Mutating an antibody Fv against a bacterial PC4-domain protein

Target, a bacterial protein containing a transcriptional coactivator p15 (PC4) C-terminal domain: MATENKKPNKPLHKIRLGAIQADIWEQVPEKGQPFLTVSFTRSYKNNSDEWKNGHSFSQEHLDTLRDVTLEAKEWMRQHPLSKATAA

Starting Fv: VH: EVQLVESGGGLVQPGGSLRLSCAASGFSLSANRLHWVRQAPGKGLEWVAATYASSGLTTYADSVKGRFTISADTSKNTAYLQMNSLRAEDTAVYYCARFFYYEVEDAEYWGQGTLVTVSS VL: DIQMTQSPSSLSASVGDRVTITCRASQSINIFLAWYQQKPGKAPKLLIYSDSNLRSGVPSRFSGSRSGTDFTLTISSLQPEDFATYYCQQDLTRYTFGQGTKVEIK

Computed backbone of the complex, before any changes:
């Protein structure tokens, strides 16, 4: 059976604790080996009572961001792609 | 395959202590958050605690904070729930679980549960 | 803690009925709401995450929606295997389940 059709680019993995989320991506450069990156978002409620997503963090969010970062780092470290590039 | 197996439940007197274990296989606890959820007989689900061993993350429901301690030993791929100062209202089936985080490939898993009865 | 008030506590329905279950959060939780199904003697099973996303393998007769702090699980045409207890769960601030809704055969 032939391989499945390639899906649109999506995160390989997501980690969320409360309102703070990490998305882990596979980057495939034109030259060189693929590698992993992570991006962070925070869901927040603006002054108009609307939920938004952003990339800034106040002091009160940093403990949660630290925890999400550590989870992402460990997931990435155990991923086969990171082991290949880390060597 | 992925399995979560709880053990250590039983009958204990009020004020007593009990330690539950959750042995994981088929995935690493070092890269996954693990939860304890309880269900009193004939009642609803109540989240109890969560841990992520690699960061030292621990969180607790207010109903158990100060009495219960969640931990994990990644070398044994096992999580624990140390329950102290037990009360009658702690009587429940205790599940350990990995919650769904992302699409099908990060599938949710629950153990079969272990019964804790707190009674004189 | 964020309280989740689920209604009704129980309902009776026939196969083919449209069933609606609601959860109200005590404060705004964005989309951070899941729906679980539990059959007697079994562990819960996730149906819907992030208020409206069906987990792969869940039948399309299940749907979730949100209006402010009110969340709704709908079963468009109840099937025999859908008789179970349903729970909502918020995960914006720690984790809180609703008290459950038992769906029984009429």
């Amino acid at each position: 059976m032939a391989t499945e059709n390639k899906k649109p680019n999506k995160p390989l993995h997501k980690i969320r604790l409360g309102a703070i989320q990490a998305d882990i991506w596979e980057q495939v450069p034109e030259k060189g080996q693929p590698f992993l990156t992570v991006s962070f978002t925070r869901s927040y409620k603006n002054n108009s009572d609307e939920w938004k997503n952003g990339h800034s963090f106040s002091q009160e969010h940093l403990d949660t961001l630290r925890d999400v970062t550590l989870e992402a780092k460990e997931w990435m470290r155990q991923h086969p792609l990171s082991k290949a590039t880390a060597a | 395959e992925v399995q979560l197996v709880e053990s250590g439940g039983g009958l204990v007197q009020p004020g007593g202590s009990l330690r539950l274990s959750c042995a994981a296989s088929g995935f690493s606890l070092s890269a996954n958050r693990l939860h304890w959820v309880r269900q009193a007989p004939g009642k609803g689900l109540e989240w109890v605690a969560a841990t992520y061993a690699s960061s030292g993350l621990t969180t607790y429901a207010d109903s158990v904070k100060g009495r219960f301690t969640i931990s994990a030993d990644t070398s044994k791929n096992t999580a624990y729930l140390q329950m102290n100062s037990l009360r009658a209202e702690d009587t429940a089936v205790y599940y350990c679980a990995r919650f769904f985080y992302y699409e099908v490939e990060d599938a949710e898993y629950w153990g079969q549960g272990t019964l804790v009865t707190v009674s004189s | 803690d964020i309280q989740m008030t689920q209604s009704p506590s129980s309902l009776s329905a026939s196969v083919g009925d449209r069933v609606t279950i609601t959860c109200r959060a005590s404060q705004s939780i964005n989309i951070f709401l899941a729906w679980y199904q539990q059959k007697p003697g079994k562990a819960p099973k996730l149906l819907i995450y992030s208020d409206s996303n069906l987990r792969s393998g869940v039948p399309s007769r299940f749907s979730g929606s949100r209006s402010g702090t009110d969340f709704t699980l709908t079963i468009s045409s109840l099937q025999p295997e859908d008789f179970a207890t349903y729970y909502c769960q918020q995960d914006l601030t720690r984790y809180t389940f609703g008290q459950g809704t038992k769906v029984e055969i009429k």

The site combined a helical face of the target (D63 to Q78), strands carrying L12 to L17, S43, K45 and W51, and adjoining loops. Residues are numbered sequentially along each chain, not by an antibody scheme. All structures and outcomes were computed, not measured by experiment. Each round was built on and compared with the best design so far, called the working design.

Round 1 made heavy-chain N32Y (CDR-H1) and F99M (CDR-H3), neither of which had steadily touched the target. Predicted affinity was about the same, and the working design stayed. Y32 lay against target W75 and M99 made no steady contact, while heavy-chain Y102 lost its hydrogen bond to the target P11 backbone. Gains and losses may have cancelled.

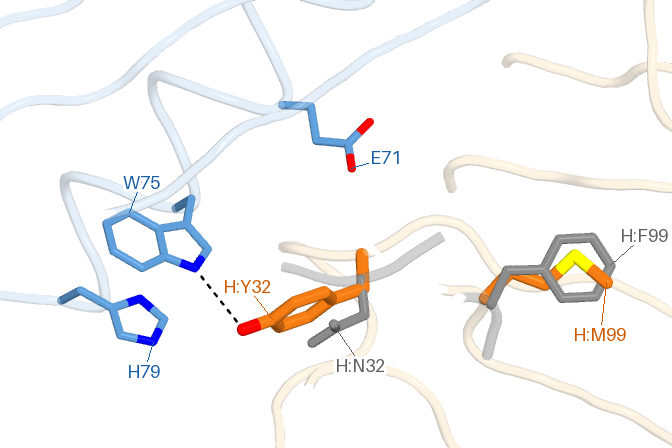
Heavy-chain N32Y and F99M near target E71, W75 and H79, with old side chains gray, new ones orange and target residues blue. Each close-up shows one of several predicted models, with close polar atoms joined by dashes; the text goes by what most predictions agree on, which may be fewer bonds.

Round 2 made heavy-chain A31P, S54Y and Y101T. A31 had grazed target E74, W75 and Q78, S54 (CDR-H2) had rested on E74, and Y101 had brushed K14. The predicted outcome was a loss. P31 met E74, Y54 met L70 and T101 stayed peripheral, but heavy-chain S30 lost its hydrogen bond to Q78. Proline may have constrained CDR-H1 unfavorably.

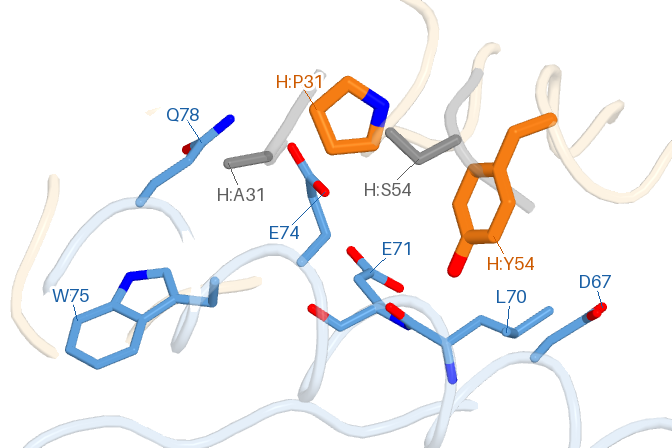
Heavy-chain A31P and S54Y near target L70, E74, W75 and Q78.

Round 3 repeated heavy-chain S54Y and Y101T, now with E105D, where the glutamate had made no steady contact. The variant gained predicted affinity and became the working design. Y54 spanned target L70 and E74, plausibly covering more of the helix than serine could, and heavy-chain S55 gained a hydrogen bond to D67. T101 and D105 touched the target only lightly. The contrast with round 2 suggested that omitting the proline, adding D105, or both had mattered.

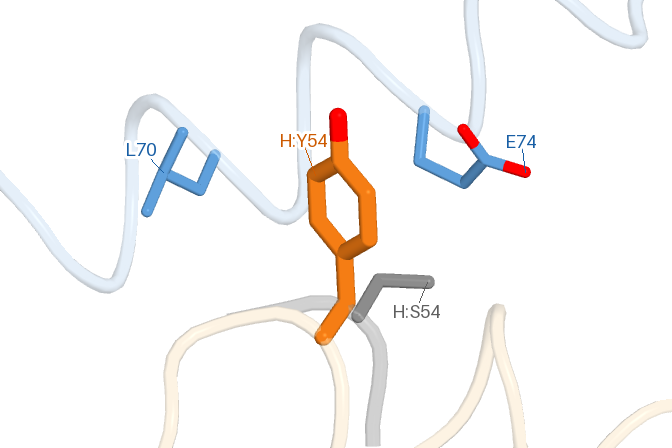
Heavy-chain S54Y beside target L70 and E74.

Round 4 made heavy-chain Y54D, S55T and Y102I. Besides the contacts of Y54 and S55 with the target helix, this touched those of Y102, which had lain along target P11 to K14. Predicted affinity went down sharply, and the complex could not be modelled reliably. Removing both aromatic rings and placing an aspartate near acidic E74 were plausible causes.

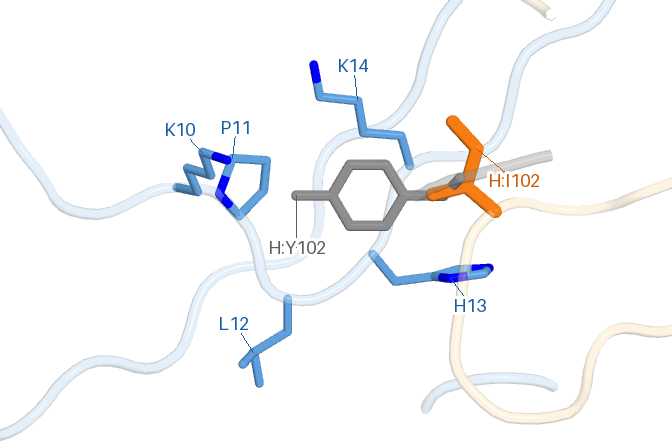
Heavy-chain Y102I beside target K10 to K14.

Round 5 made light-chain S28E and N30S in CDR-L1. Both original residues had leaned on target W51, and S28 had also hydrogen-bonded to it and touched K45. Predicted affinity was lower. E28 formed a salt bridge with K45 but left W51, as did light-chain L92, although S30 kept contact. The charge pair apparently did not repay the loosened hold on the tryptophan.

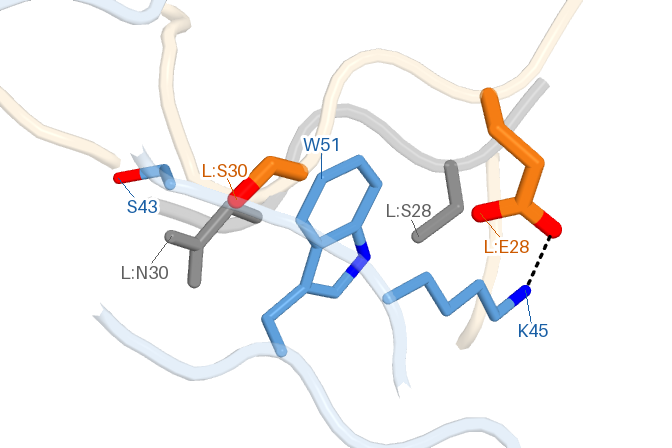
Light-chain S28E and N30S near target S43, K45 and W51.

Round 6 combined heavy-chain S55E with light-chain F32E. S55 had hydrogen-bonded to target R66 and D67 and touched L70, while F32 had rested against R16 and S43. The predicted outcome was a large loss, with no trustworthy binding geometry. E55 may have been repelled by D67, and E32 offered no ring to lie against the arginine.

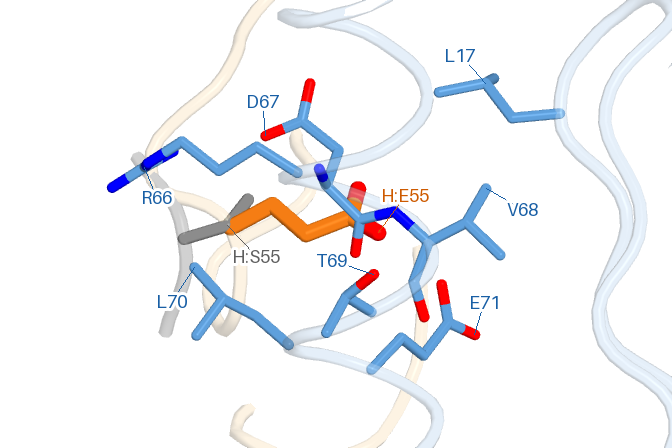
Heavy-chain S55E, overlaid on the earlier design's pose, near target R66, D67, L70 and E71.

Round 7 made heavy-chain N32Y and Y52G. N32 had lacked a steady contact, and Y52 had pressed against target E71. The variant gained predicted affinity and became the working design. Y32 both contacted and hydrogen-bonded to W75, while G52 only skimmed D67. Heavy-chain S28 and S30 gained hydrogen bonds to Q78 and E74 respectively, though heavy-chain R33 lost one to the R16 backbone. Since N32Y had brought no net gain in round 1, removing the bulk at 52 may have let CDR-H1 settle against the helix.

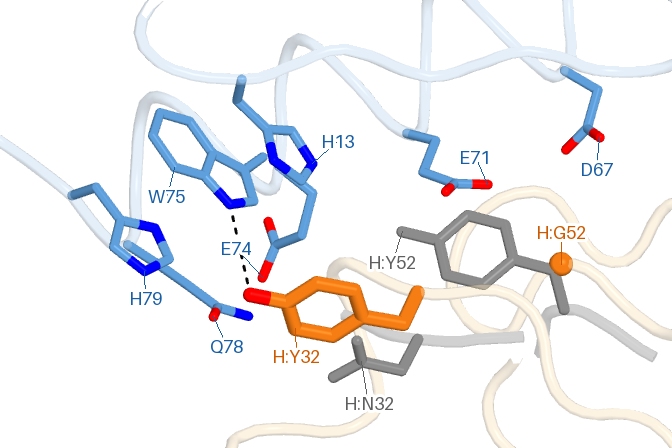
Heavy-chain N32Y and Y52G near target D67, E71, E74, W75 and Q78.

Round 8 made heavy-chain G52H and E103D. G52 had been only just within reach of target D67, and E103 had formed a salt bridge with K10. Predicted affinity stayed about the same, and the working design was kept. H52 reached E71, and the shorter D103 touched H13 instead of K10. Heavy-chain R33 lost its salt bridge to D67 but regained the R16 backbone, in what looked like an even trade.

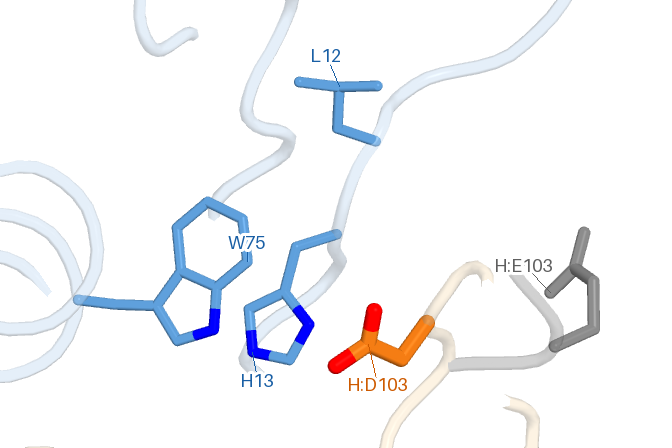
Heavy-chain E103D near target L12, H13 and W75, with the old binder overlaid on the new pose.

Round 9 made heavy-chain R33W and D105Y. R33 had touched target L17 and paired with D67, and D105 had hydrogen-bonded to H13. Predicted affinity was much lower. W33 met L17 and E71, and Y105 met L12, W75 and H79, but the pose shifted and the hydrogen bonds of heavy-chain Y32 and S55 disappeared. The large rings probably displaced the binder while removing useful polar pairings.

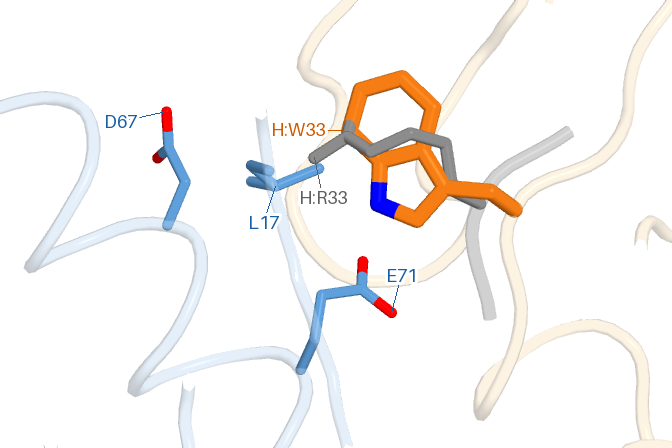
Heavy-chain R33W near target L17, D67 and E71.

Round 10 combined heavy-chain L57R with light-chain S28F. L57 had rested on target D67, and S28 had hydrogen-bonded to W51. The predicted outcome was a loss. R57 formed a salt bridge with D67, but heavy-chain R33 and S55 lost their bonds to it, so the arginine seemed merely to replace existing partners. F28 lay against K45 and W51 without the hydrogen bond.

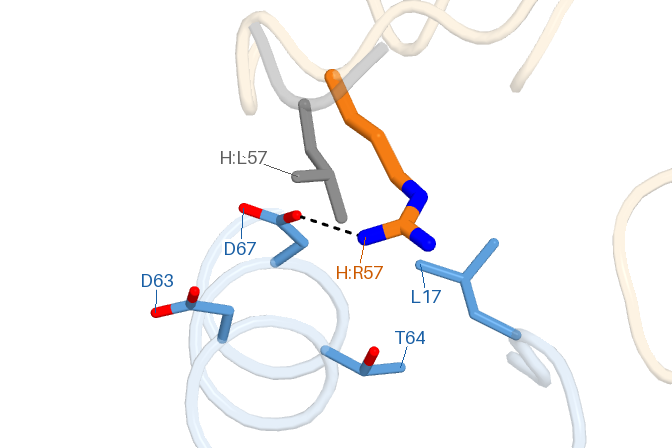
Heavy-chain L57R near target L17, D63, T64 and D67.

Round 11 made heavy-chain L29I and light-chain N53S and R55Q (CDR-L2), all at positions without steady target contact. The variant lost predicted affinity. The new residues made no steady contact either, although heavy-chain E103 lost its salt bridge to target K10. The contacts did not explain how these mutations acted.

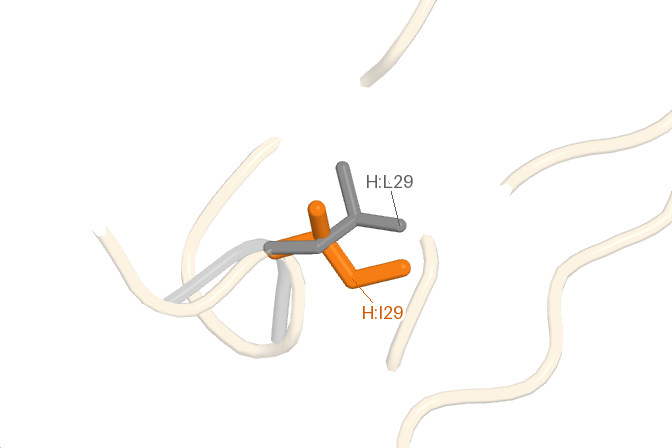
Heavy-chain L29I, with no target residue close enough to draw.

Round 12 made heavy-chain S30R and L57Y and light-chain F32L. S30 had hydrogen-bonded to target E74 and Q78, L57 had touched D67, and F32 had covered R16 and S43. Predicted affinity went down steeply, and the binder's placement became uncertain. Arginine may have been too long for the serine's niche, and the light-chain ring was again missing, but the effects could not be separated.

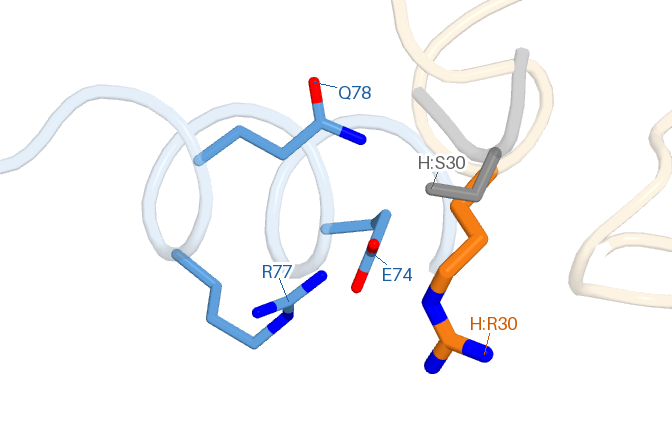
Heavy-chain S30R, overlaid on the earlier design's pose, near target E74, R77 and Q78.

Round 13 made heavy-chain A31K, S55W and D105T. A31 had nestled against target E74 and W75, S55 had touched L70 and bonded to D67, and D105 had bonded to H13. Predicted affinity was lower. W55 and T105 kept those hydrogen bonds, but K31 sat against W75 and Q78, and heavy-chain S28 and S30 lost their bonds to Q78 and E74 respectively. Added bulk probably nudged CDR-H1 out of place.

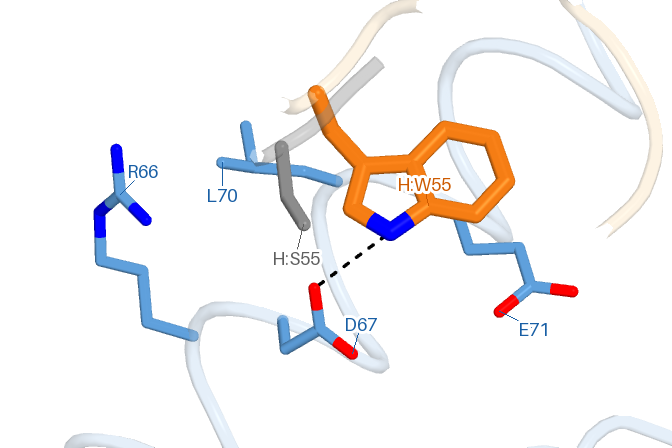
Heavy-chain S55W near target R66, D67, L70 and E71.

Round 14 made heavy-chain Y102V and V104L. Y102 had run along target P11 to K14, hydrogen-bonding to the P11 backbone, while V104 had grazed K10 to L12. The predicted outcome was a large loss. V102 retained only K14, L104 met L12, and heavy-chain D105 lost its bond to H13. As in round 4, a branched aliphatic residue seemed unable to match the tyrosine's reach and hydroxyl.

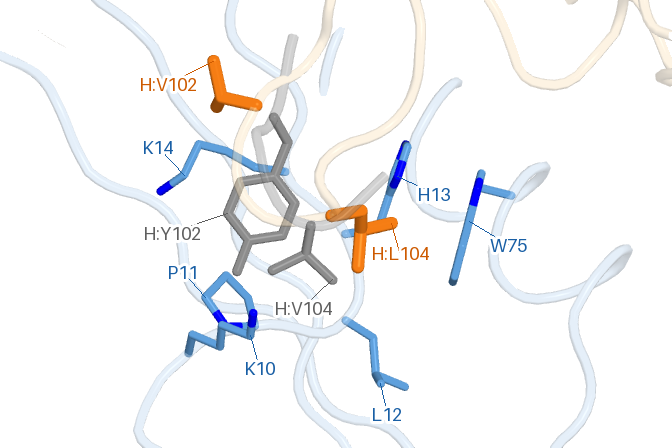
Heavy-chain Y102V and V104L near target K10 to K14 and W75.

Round 15 made heavy-chain Y32D and R33K. Y32 had engaged target W75, and R33 had contacted L17 and paired with D67. The variant lost much of its predicted affinity. Both new residues made only glancing contacts, and heavy-chain S28 and S30 again lost hydrogen bonds to the helix. Aspartate near E71 was probably unfavorable, and lysine did not reproduce arginine's salt bridge despite sharing its charge.

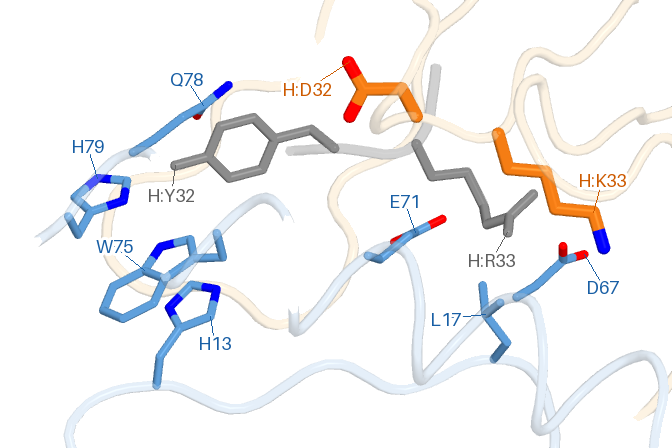
Heavy-chain Y32D and R33K near target L17, D67, E71 and W75.

The best design overall came from round 7 and carried heavy-chain N32Y, Y52G, S54Y, Y101T and E105D. Its interface was modelled with confidence, and its predicted affinity was far higher than at the start.

Final Fv: VH: EVQLVESGGGLVQPGGSLRLSCAASGFSLSAYRLHWVRQAPGKGLEWVAATGAYSGLTTYADSVKGRFTISADTSKNTAYLQMNSLRAEDTAVYYCARFFTYEVDDAEYWGQGTLVTVSS VL: DIQMTQSPSSLSASVGDRVTITCRASQSINIFLAWYQQKPGKAPKLLIYSDSNLRSGVPSRFSGSRSGTDFTLTISSLQPEDFATYYCQQDLTRYTFGQGTKVEIK

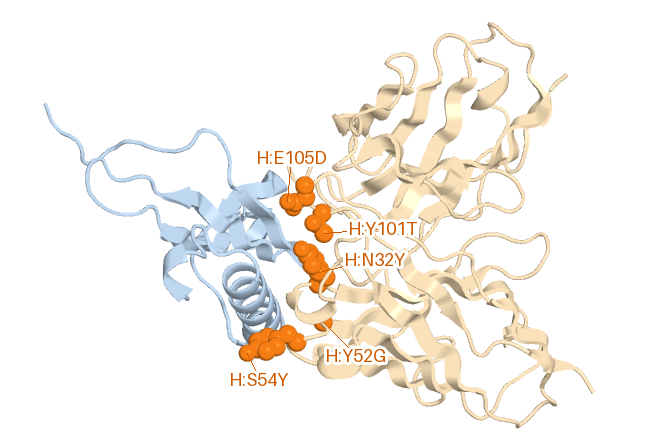
The final complex, with the target pale blue, the binder pale orange and side chains that differ from the start shown as orange spheres.

Because mutations came in groups, the preference at any one position remained an inference. The predictions favored aromatic rings at heavy-chain 32 against target W75, at 54 across L70 and E74, and at 102 along P11 to K14, as well as at light-chain 32 against R16. They favored small residues where the binder approached the helix: heavy-chain serines at 28, 30 and 55 to hydrogen-bond with Q78, E74 and D67, and alanine at 31. Glycine suited heavy-chain 52, though histidine was tolerated alongside E103D.

The favored design also paired heavy-chain R33 with target D67, heavy-chain D105 with H13 and light-chain D91 with R16, and kept light-chain S28, N30 and L92 around W51. The predictions argued against acidic residues facing the acidic helix, extra bulk at heavy-chain 30, 31 and 33, loss of the interface rings, and new salt bridges that came at the expense of existing contacts.